# Antibody Fv design against an Ada DNA repair metal-binding domain protein

The starting design is an antibody Fv whose heavy (VH) and light (VL) variable domains both contact the target, an Ada DNA repair metal-binding domain-containing protein from Alphaproteobacteria. All structures and binding effects described here are model predictions, not laboratory measurements.

Target sequence: MCDDDTRWRAIETCDVKAAGTFVYGRDADRIYHSPICRTRPERDGVRFFDTPEAARQQGFRPCKDCYPDQAAWLAGASRWM

Starting design: VH: QVQLVQSGAELKKPGSSVKVSCKASGYTFTRYFMNWVKQAPGQGLEWIGRILPEDGDTHYNQDFKDKATLTVDKSTNTAYMELSSLRSEDTAVYYCARQQLIFLVDWGQGTLVTVSS VL: DIQMTQSPSTLSASVGDRVTITCKASENTGTLLSWYQQKPGKAPKLLIYGNSELFTGVPSRFSGSGSGTDFTLTISSLQPDDFATYYCGQSYDGSWTFGQGTKVEVK

In silico complex, binder last:
Amino acid sequence: MCDDDTRWRAIETCDVKAAGTFVYGRDADRIYHSPICRTRPERDGVRFFDTPEAARQQGFRPCKDCYPDQAAWLAGASRWM
Amino acid sequence: QVQLVQSGAELKKPGSSVKVSCKASGYTFTRYFMNWVKQAPGQGLEWIGRILPEDGDTHYNQDFKDKATLTVDKSTNTAYMELSSLRSEDTAVYYCARQQLIFLVDWGQGTLVTVSS
Amino acid sequence: DIQMTQSPSTLSASVGDRVTITCKASENTGTLLSWYQQKPGKAPKLLIYGNSELFTGVPSRFSGSGSGTDFTLTISSLQPDDFATYYCGQSYDGSWTFGQGTKVEVK
């Protein structure tokens, strides 16, 4: 079970296991990121998406630093296409 | 199985150039950065740059931006690194390495480039 | 650029020893540090990613710890296959940087 508080903790701690399980974005710039992106968001203004496609459907564009659509995960956790 | 197979060793004279290839298989070539890493004899690892085959987005280490040119051929799933104006300091083993997220997961076997007069 | 400093540069050890290698970053890297093993004439191999996660197939005697600027690779009981050079690496600032390497050799 992955709620928004769990997802936020993963961003705060740069939890590598969260990469590929969700993406997040900020309405201010409408760019979505991997949870392990070097971007340091504030909790307020962060939206969570189950997939990169869900973020794109809401008008978000992918981050060119962390390339969140790279869905393969090193330890076999979660994947994107 | 992801495989990165590099071209063979090169013996070059100073002032010439060399183009090293890295043929990829076992994954979707266009979706992951390909990185290049230099290792001079007896030395550590030095990052040269990376290229995303999908759109050619290329990032260079400042120390190599006038030395190395990274390209890809999407039709053959092959990444290339060209080194120009070769000098003895360019003698090294050069690796291609596939990036997954922000980690260098799969490495080629390396290509020795030797520059001697 | 974030600079990575490994210590020691060379370490002599015997099979069965506990081996500890440290890596210090000039700036905070979070938990995004990785460790690579390289044997002579071979390409580096990823051992540990995200500071503490074992890559597929890596024996459990390897472990990583630390955060921020100070990181440690530990081999709990050195095996003959573990004599190699080890590198830490990071790309937190958008560029790859590596430590200078630590050679683990037979005592």
């Amino acid at each position: 079970m992955c709620d928004d508080d769990t997802r936020w903790r993963a961003i705060e701690t740069c939890d590598v296991k969260a990469a590929g399980t969700f993406v997040y974005g900020r309405d201010a710039d409408r760019i979505y990121h991997s949870p392990i992106c070097r971007t340091r968001p504030e909790r307020d203004g962060v939206r969570f998406f189950d997939t990169p496609e869900a973020a794109r459907q809401q008008g978000f564009r992918p981050c060119k630093d962390c390339y969140p659509d790279q869905a393969a995960w090193l330890a076999g956790a979660s994947r994107w296409m | 199985q992801v495989q990165l197979v590099q071209s063979g060793a090169e013996l070059k004279k100073p002032g010439s150039s060399v183009k090293v290839s890295c043929k990829a298989s076992g994954y979707t070539f266009t979706r992951y950065f390909m990185n290049w890493v230099k290792q001079a004899p007896g030395q550590g690892l030095e990052w040269i740059g990376r290229i995303l085959p999908e759109d050619g987005d290329t990032h260079y280490n400042q120390d190599f931006k006038d030395k190395a040119t990274l390209t890809v051929d999407k039709s053959t799933n092959t990444a290339y690194m060209e080194l120009s104006s070769l000098r003895s300091e360019d003698t090294a083993v050069y690796y291609c390495a596939r990036q997954q997220l922000i980690f260098l997961v799969d490495w080629g076997q390396g290509t020795l480039v030797t520059v001697s007069s | 650029d974030i600079q990575m400093t490994q210590s020691p540069s060379t370490l002599s050890a015997s099979v069965g020893d506990r081996v500890t290698i440290t890596c210090k970053a000039s700036e905070n890297t979070g938990t995004l540090l990785s460790w690579y093993q390289q044997k002579p004439g071979k390409a580096p191999k990823l051992l540990i990613y995200g500071n503490s996660e074992l890559f597929t197939g890596v024996p459990s005697r390897f472990s990583g710890s630390g955060s921020g600027t100070d990181f440690t690779l530990t081999i709990s009981s050195l095996q003959p296959d573990d004599f190699a050079t080890y590198y830490c690496g990071q790309s937190y600032d958008g560029s790859w940087t590596f430590g200078q390497g630590t050679k683990v050799e037979v005592k």

Numbering is sequential along each chain and follows no antibody scheme. Binder residues are marked VH or VL, and unmarked residues belong to the target.

CDR-H3 sits on a largely hydrophobic surface formed by Val16, Ala19, Ile36 and Ala72 to Leu74, with VL Tyr49 alongside. On one flank, VH Phe33 and VH Leu52 lie against Tyr67, VH Asp57 hydrogen-bonds to it, and VH Asp55 forms a salt bridge with Lys64. CDR-H1 meets Gln70. In the light chain, VL Leu32 covers Cys14 and Ile36, VL Glu53 pairs with Lys17, and CDR-L3 reaches Arg38. Each variant is made from, and compared with, the best design so far, called the parent sequence.

Variant 1. VH Gln100Asp/VL Gly30Arg is expected to be a stronger binder than the start. VL Arg30 reaches Cys14 from a previously idle position, though it brings a positive charge near Arg40. VH Gln100 lay against Ala72 and Leu74 and hydrogen-bonded to the Ala72 backbone, whereas the shorter aspartate only grazes Ala72. The Fv also repositions, and these contacts do not clearly explain the gain. Both substitutions enter the parent sequence.

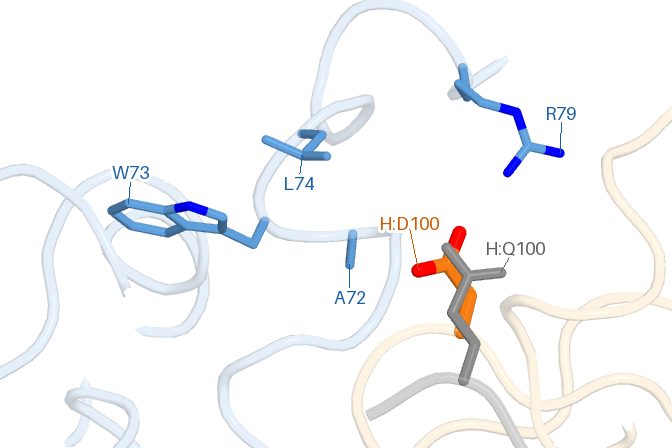
VH Gln100Asp near target Ala72, Trp73 and Leu74, with the old side chain gray, the new one orange and target residues blue. In every panel, a dashed line is a polar contact in that particular model; the text counts only contacts that most of the models share.

Variant 2. VH Leu101Met/VL Leu32Pro is computed to be unfavorable. In CDR-H3, the methionine keeps leucine's contact with Ala19 and extends to Ile36 and Gln70, while the proline adds Val16 to the Cys14 and Ile36 contacts. The binder moves, and VL Arg30 leaves Cys14 for Arg38 and Arg40. Crowding positive charges together, or stiffening CDR-L1 with proline, may outweigh the added contacts.

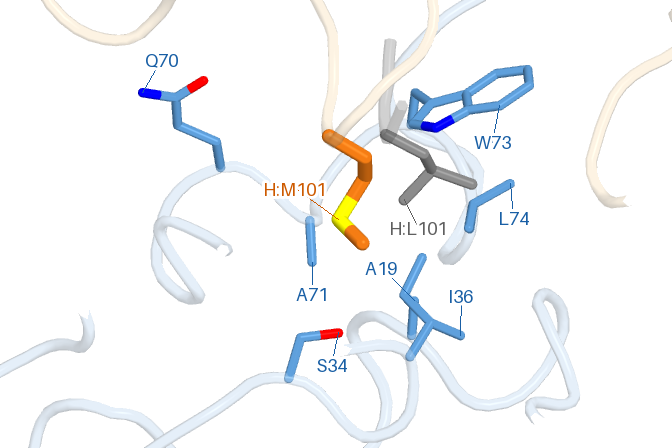
VH Leu101Met with target Ala19, Ile36 and Gln70.

Variant 3. With VH Phe103Tyr/VL Thr56Trp, the Fv is expected to be a weaker binder. The CDR-H3 ring keeps Val16 and gains Leu74, VL position 56 stays clear of the target, and VL Leu32 loses Ile36. A hydroxyl may be poorly suited to such a nonpolar spot, although the tryptophan could also contribute.

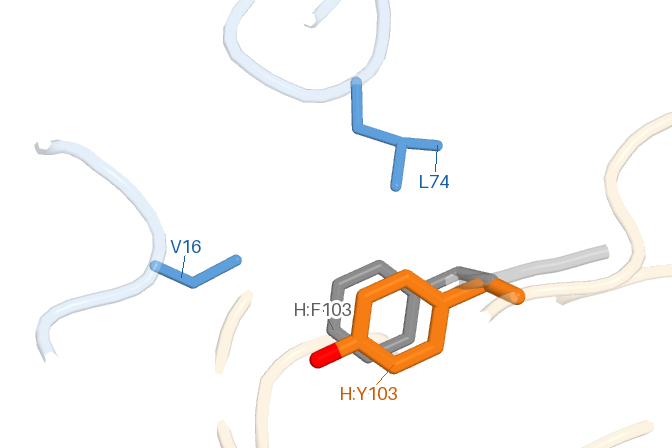
VH Phe103Tyr beside target Val16 and Leu74.

Variant 4. The pair VH Tyr32Ser/VL Phe55His is computed to be favorable. Neither position makes much contact before or after, and the gains appear nearby. VH Arg31 forms a main-chain hydrogen bond with Ala71, and VH Asp100 now bonds to the backbone of Trp73 and Leu74. Removing a bulky ring from CDR-H1 plausibly lets this target loop settle closer, where a carboxylate can accept hydrogen bonds from its amides. Both substitutions are carried forward.

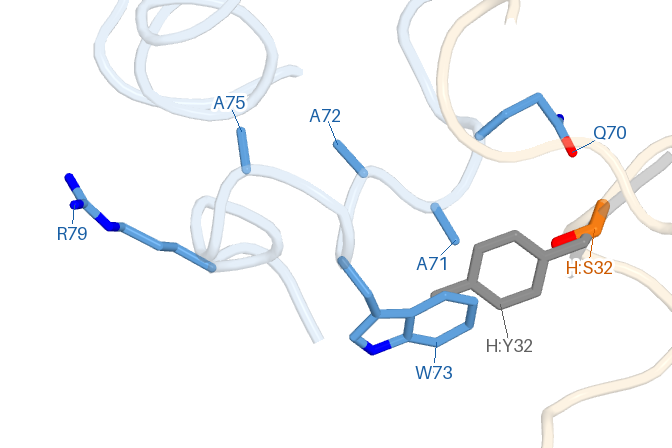
VH Tyr32Ser near target Ala71, Ala72 and Trp73.

Variant 5. VH Asp100Glu/VL Leu32Gly is expected to be a much weaker binder, and the model cannot place it reliably. In the parent sequence, VH Asp100 nestles against Ala72 to Leu74 and bonds to the backbone there, while VL Leu32 brushes Cys14 and Ile36. An extra methylene could misalign the carboxylate, and glycine removes nonpolar cover, so either might be responsible.

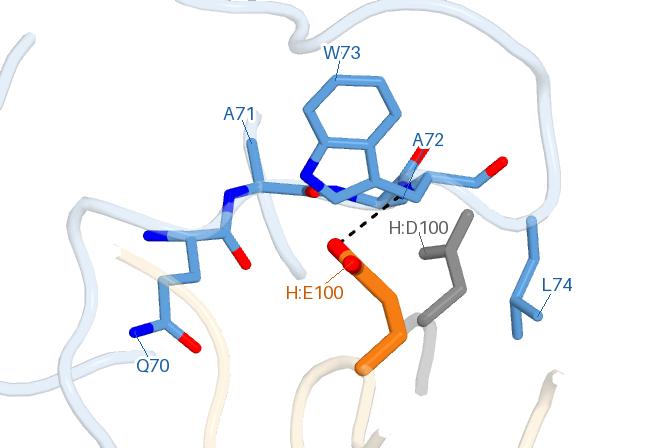
VH Asp100Glu with the target segment from Gln70 to Leu74.

Variant 6. The combination VH Arg31Ile/VH Asp55Tyr/VH Leu101Phe is computed to be strongly unfavorable. No dependable complex emerges, so only the old contacts offer clues. VH Arg31 bonded to the backbone of Asp69 and Ala71, VH Asp55 paired with Lys64, and VH Leu101 rested on Ala19 and Ala72. Removing the charges and enlarging the leucine may disturb all of these sites.

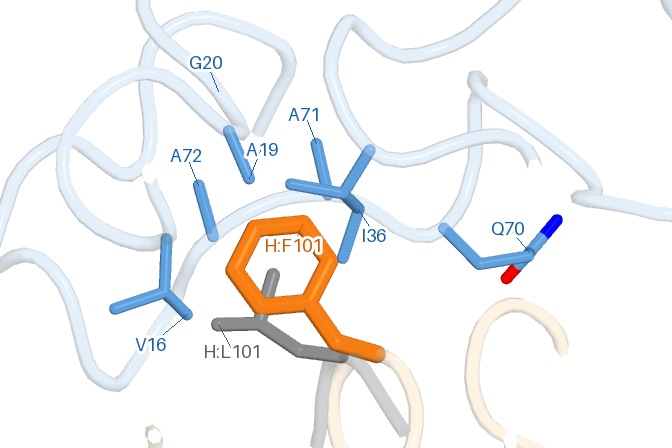
VH Leu101Phe among target Ala19, Ile36 and Ala72.

Variant 7. VH Arg31Leu/VL Tyr49Arg is expected to be a far weaker binder. VH Leu31 merely brushes Gln70, giving up the bonds to Asp69 and Ala71 and a contact with Met81. The framework residue VL Tyr49 covered Val16 and Leu74 and bonded to the Leu74 backbone, but arginine hardly reaches either. A charged chain is probably a poor replacement for a ring on this hydrophobic patch. The Fv also reorients, and VH Asp57 and VH His59 lose their hydrogen bonds to Tyr67.

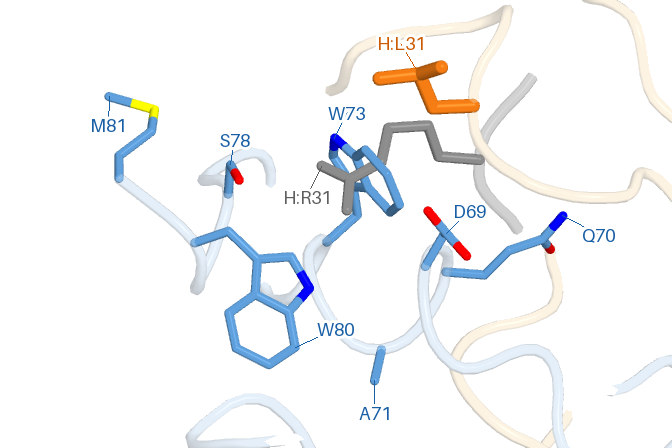
VH Arg31Leu near target Asp69, Gln70, Ala71 and Met81.

Variant 8. Introducing VH Ser32Tyr/VL His55Tyr/VL Ser91Thr is computed to be unfavorable. The new tyrosines make fuller contact than the residues they replace, VH Tyr32 with Ala71 and VL Tyr55 with Leu74, while VL position 91 stays off the target. However, VH Arg31 loses its main-chain bond to Ala71, and VL Leu46 loses Leu74. The rings may be displacing more useful interactions than they supply.

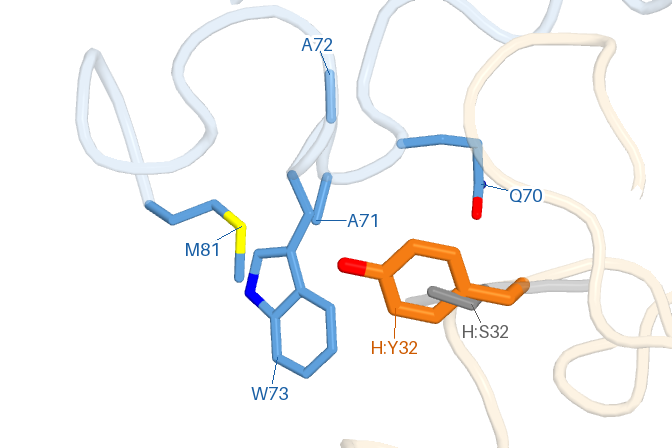
VH Ser32Tyr beside target Ala71 and Trp73.

Variant 9. For VH Thr28Leu/VH Arg31Tyr/VL Gly50Tyr, the expectation is a much weaker binder, with no trustworthy binding geometry. VH Thr28 only skimmed Trp73, and VL Gly50 only skimmed Val16, where there may be no room for a ring. The arginine side chain at VH position 31 is again removed, though its share of the loss cannot be separated.

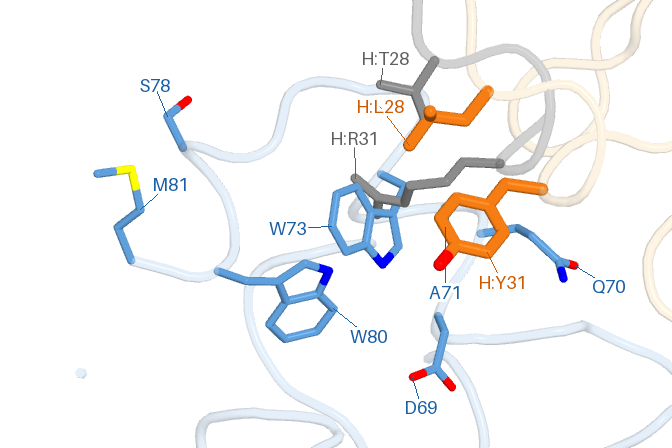
VH Arg31Tyr and VH Thr28Leu near target Asp69, Ala71 and Trp73.

Variant 10. VH Arg31Lys/VL Tyr92Glu/VL Gly94His/VL Trp96Leu is expected to be a stronger binder. VH Lys31 keeps the main-chain bond to Ala71, though not the Asp69 and Met81 contacts. In CDR-L3, where glycine only grazed Arg38, VL His94 hydrogen-bonds to Asp65 and the Lys64 backbone. VL Glu92 takes over the tyrosine's contact with Arg38, and VL position 96 stays away from the target. Salt bridges appear between VL Asp93 and Arg38 and between VH Asp57 and Lys64. A better polar match to this charged flank is the likely benefit, and all four substitutions join the parent sequence.

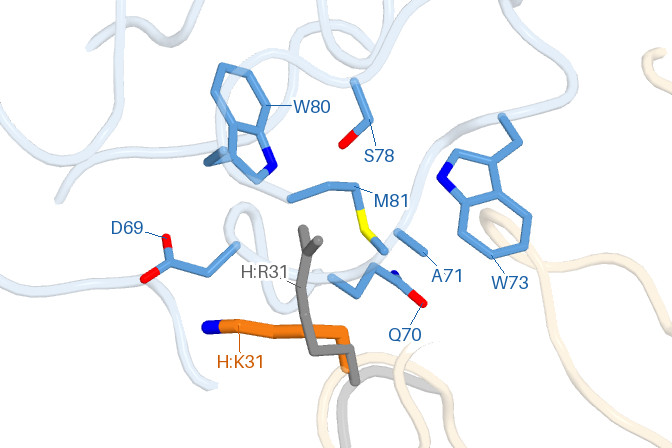
VH Arg31Lys with target Asp69, Ala71 and Met81.

Variant 11. VH Phe33Ile/VH Asp100Ile is computed to be roughly neutral. VH position 33 trades Tyr67 for Asp65, and VH Ile100 lies against Gln70, Trp73 and Leu74 without the aspartate's hydrogen bonds. In a rearranged complex, VH Arg50 pairs with Asp65 and VH Glu54 bonds to Tyr67, while VH Asp57 releases Lys64 and Tyr67. One set of interactions seems to compensate for another, and the parent sequence is kept.

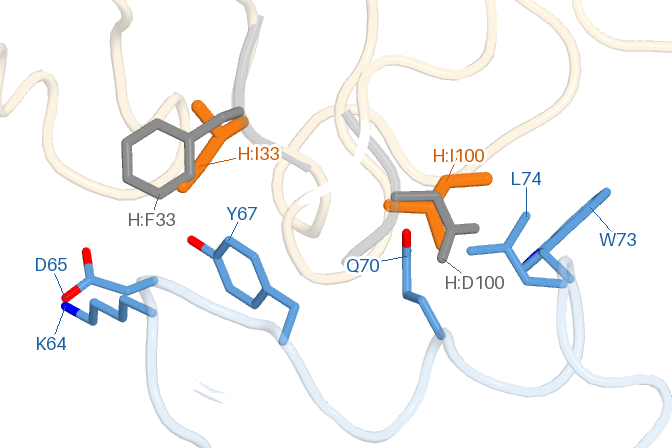
VH Asp100Ile and VH Phe33Ile with target Asp65, Tyr67, Trp73 and Leu74, the old binder overlaid on the new pose.

Variant 12. The Fv carrying VH Ser32Gly/VL Asp93Asn is expected to be a weaker binder. The neutral amide reduces the Arg38 salt bridge to a hydrogen bond. Glycine gives up serine's light touch on Ala71, and VH Tyr27 and VH Arg98 both lose Trp73. Reduced charge pairing or a looser CDR-H1 could account for the decline.

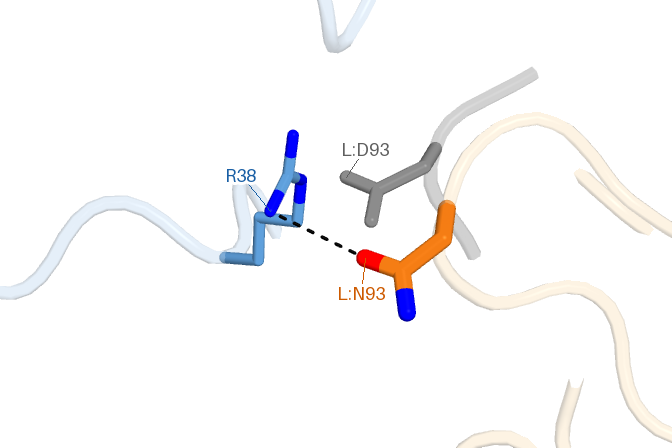
VL Asp93Asn facing target Arg38.

Variant 13. VH Lys31Arg/VH Asp100His is computed to be unfavorable. Histidine retains only Leu74 of the aspartate's partners and makes none of its backbone bonds. As the Fv moves, VH position 31 loses its bond to Ala71, and VH Leu101 its bond to Gln70. Since arginine bonded to Ala71 in earlier parent sequences, the histidine is the likelier cause.

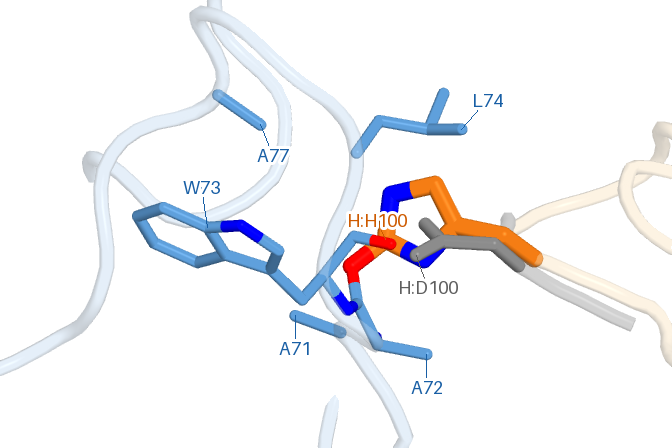
VH Asp100His beside target Ala72, Trp73 and Leu74.

Variant 14. VH Phe33Val/VH Asp55Leu/VH Asp57Val/VH Asp100Arg is expected to be a far weaker binder, whose position on the target is unresolved. The substitutions remove a ring from beside Tyr67, strip out the CDR-H2 carboxylates that paired with Lys64, and reverse the charge facing the Trp73 and Leu74 backbone. Any of these losses could contribute.

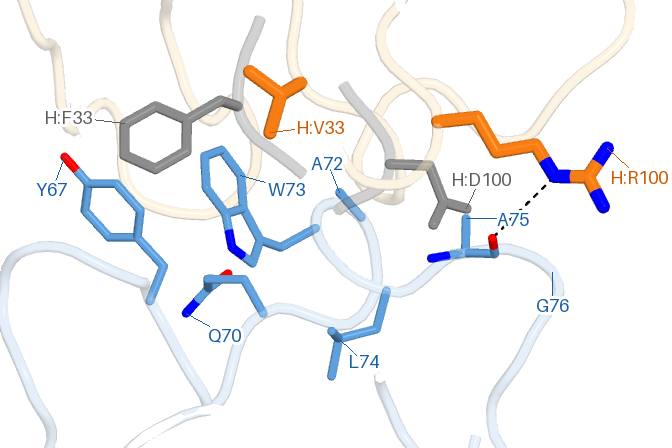
VH Asp100Arg and VH Phe33Val with target Tyr67, Trp73 and Leu74.

Variant 15. Combining VH Ser32Tyr/VL His94Phe is computed to be unfavorable. Phenylalanine still touches Asp65 but lacks the ring nitrogens needed to bond to it or to the Lys64 backbone. As in variant 8, VH Tyr32 presses against Ala71 and the neighboring main-chain bond disappears, which suggests that the ring gets in its way. The salt bridge from VH Asp57 to Lys64 also goes.

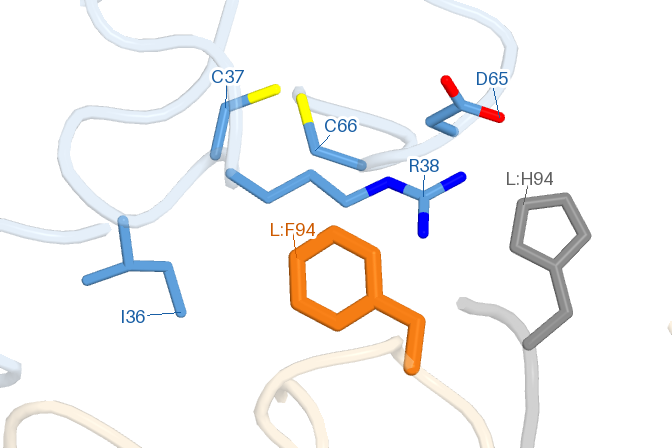
VL His94Phe near target Arg38 and Asp65, the old binder overlaid on the new pose.

Variant 16. VH Leu101Asn/VL Leu32Phe is expected to be neither a stronger nor a weaker binder. Asparagine exchanges leucine's contacts with Ala19 and Ala72 for a hydrogen bond to the Val16 backbone, while the main-chain bonds to Gln70 and Ala71 persist. VL Phe32 adds Val16 to Cys14 and Ile36, but VL His94 loses its bond to Lys64. Gains and losses appear to balance, and the substitutions are not retained.

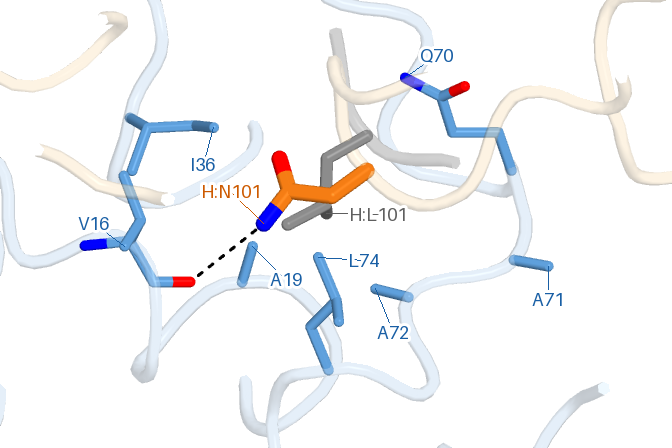
VH Leu101Asn among target Val16, Ala19, Gln70 and Ala71.

Variant 17. The set VH Glu54Gly/VL Thr31Ile/VL Ser91Pro is computed to be favorable. None of the replaced residues had a lasting target contact, and only VL Pro91 acquires one, a hydrogen bond from its backbone to Arg38. The VL Thr29 backbone also engages Arg38, and VH Asp57 settles against Tyr67. Proline may shape CDR-L3 to receive the arginine, enough to offset VL Asp93 approaching the similarly negative Asp65, but no variant tests it alone. All three substitutions are carried forward.

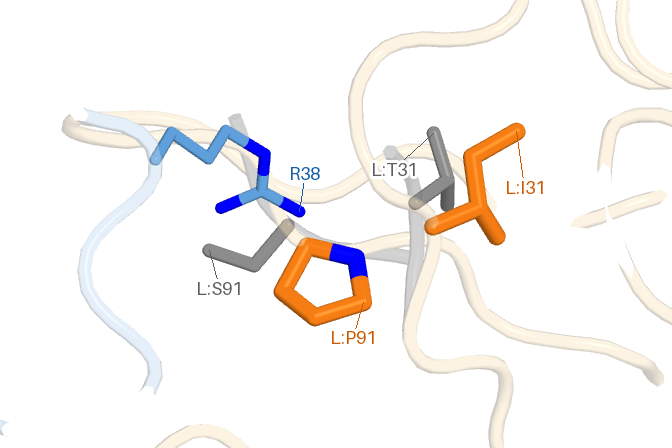
VL Thr31Ile and VL Ser91Pro with target Arg38.

Variant 18. VH Phe33Trp/VL Thr29Tyr/VL Asp93Asn is computed to make little difference. Tryptophan preserves the Tyr67 contact, and VL Tyr29 adds a bond to the Arg38 backbone. VL Asn93 relieves the repulsion with Asp65 but forfeits its Arg38 salt bridge, while VL Pro91 and VL Glu92 also lose their bonds to Arg38. The effects seem to cancel, and the parent sequence stands.

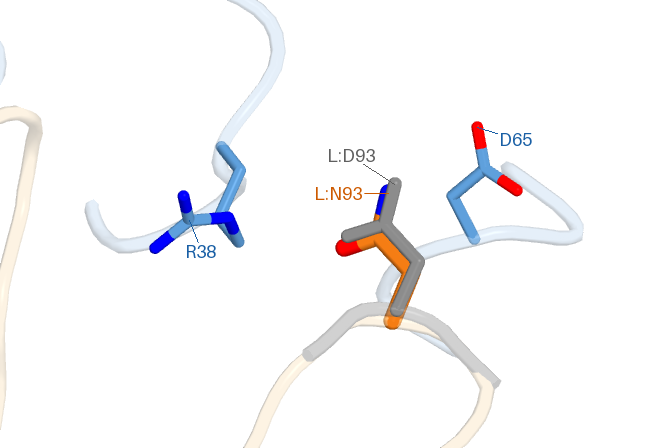
VL Asp93Asn with target Arg38 and Asp65.

The best design overall is variant 17, which accumulates the substitutions of variants 1, 4, 10 and 17. It has a confidently modelled interface and is expected to be a much stronger binder than the start.

Final design: VH: QVQLVQSGAELKKPGSSVKVSCKASGYTFTKSFMNWVKQAPGQGLEWIGRILPGDGDTHYNQDFKDKATLTVDKSTNTAYMELSSLRSEDTAVYYCARQDLIFLVDWGQGTLVTVSS VL: DIQMTQSPSTLSASVGDRVTITCKASENTRILLSWYQQKPGKAPKLLIYGNSELHTGVPSRFSGSGSGTDFTLTISSLQPDDFATYYCGQPEDHSLTFGQGTKVEVK

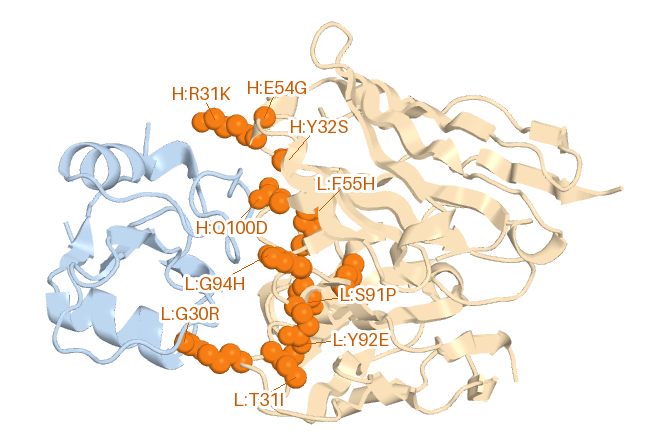
The whole final complex, with the target pale blue, the binder pale orange and side chains that differ from the start as orange spheres.

Every variant changes several residues, so the preferences of single positions are inferences. Along the target loop from Gln70 to Leu74, the predictions favor a close approach with backbone hydrogen bonds. These come from Asp at VH 100 and the main chain at VH 31 and VH 101, apparently helped by a small Ser at VH 32. Lys or Arg suits VH 31. The hydrophobic surface of Cys14, Val16, Ala19, Ile36 and Leu74 is best covered by nonpolar or aromatic side chains, namely VH Leu101, VH Phe103, VL Leu32 and VL Tyr49. Ile at VH 100 and Asn at VH 101 are tolerated in the combinations tried.

On the flanks, the predictions favor acids facing the target's positive charges: VH Asp55 and VH Asp57 at Lys64, VL Glu53 at Lys17, and VL Glu92 and VL Asp93 at Arg38. Arg38 also takes backbone bonds from VL Thr29 and VL Pro91. An aromatic ring at VH 33 suits Tyr67, a hydrogen-bonding His at VL 94 suits Asp65, and VL Arg30 reaches Cys14 and the backbone of Ile11 and Thr39.

The predictions disfavor combinations that put Ile, Leu or Tyr at VH 31, Tyr or Gly at VH 32, Glu, His or Arg at VH 100, Gly or Pro at VL 32, or Arg at VL 49, as well as those that remove the acids facing Lys64. Above all, they disfavor added bulk that costs hydrogen bonds to the target's backbone.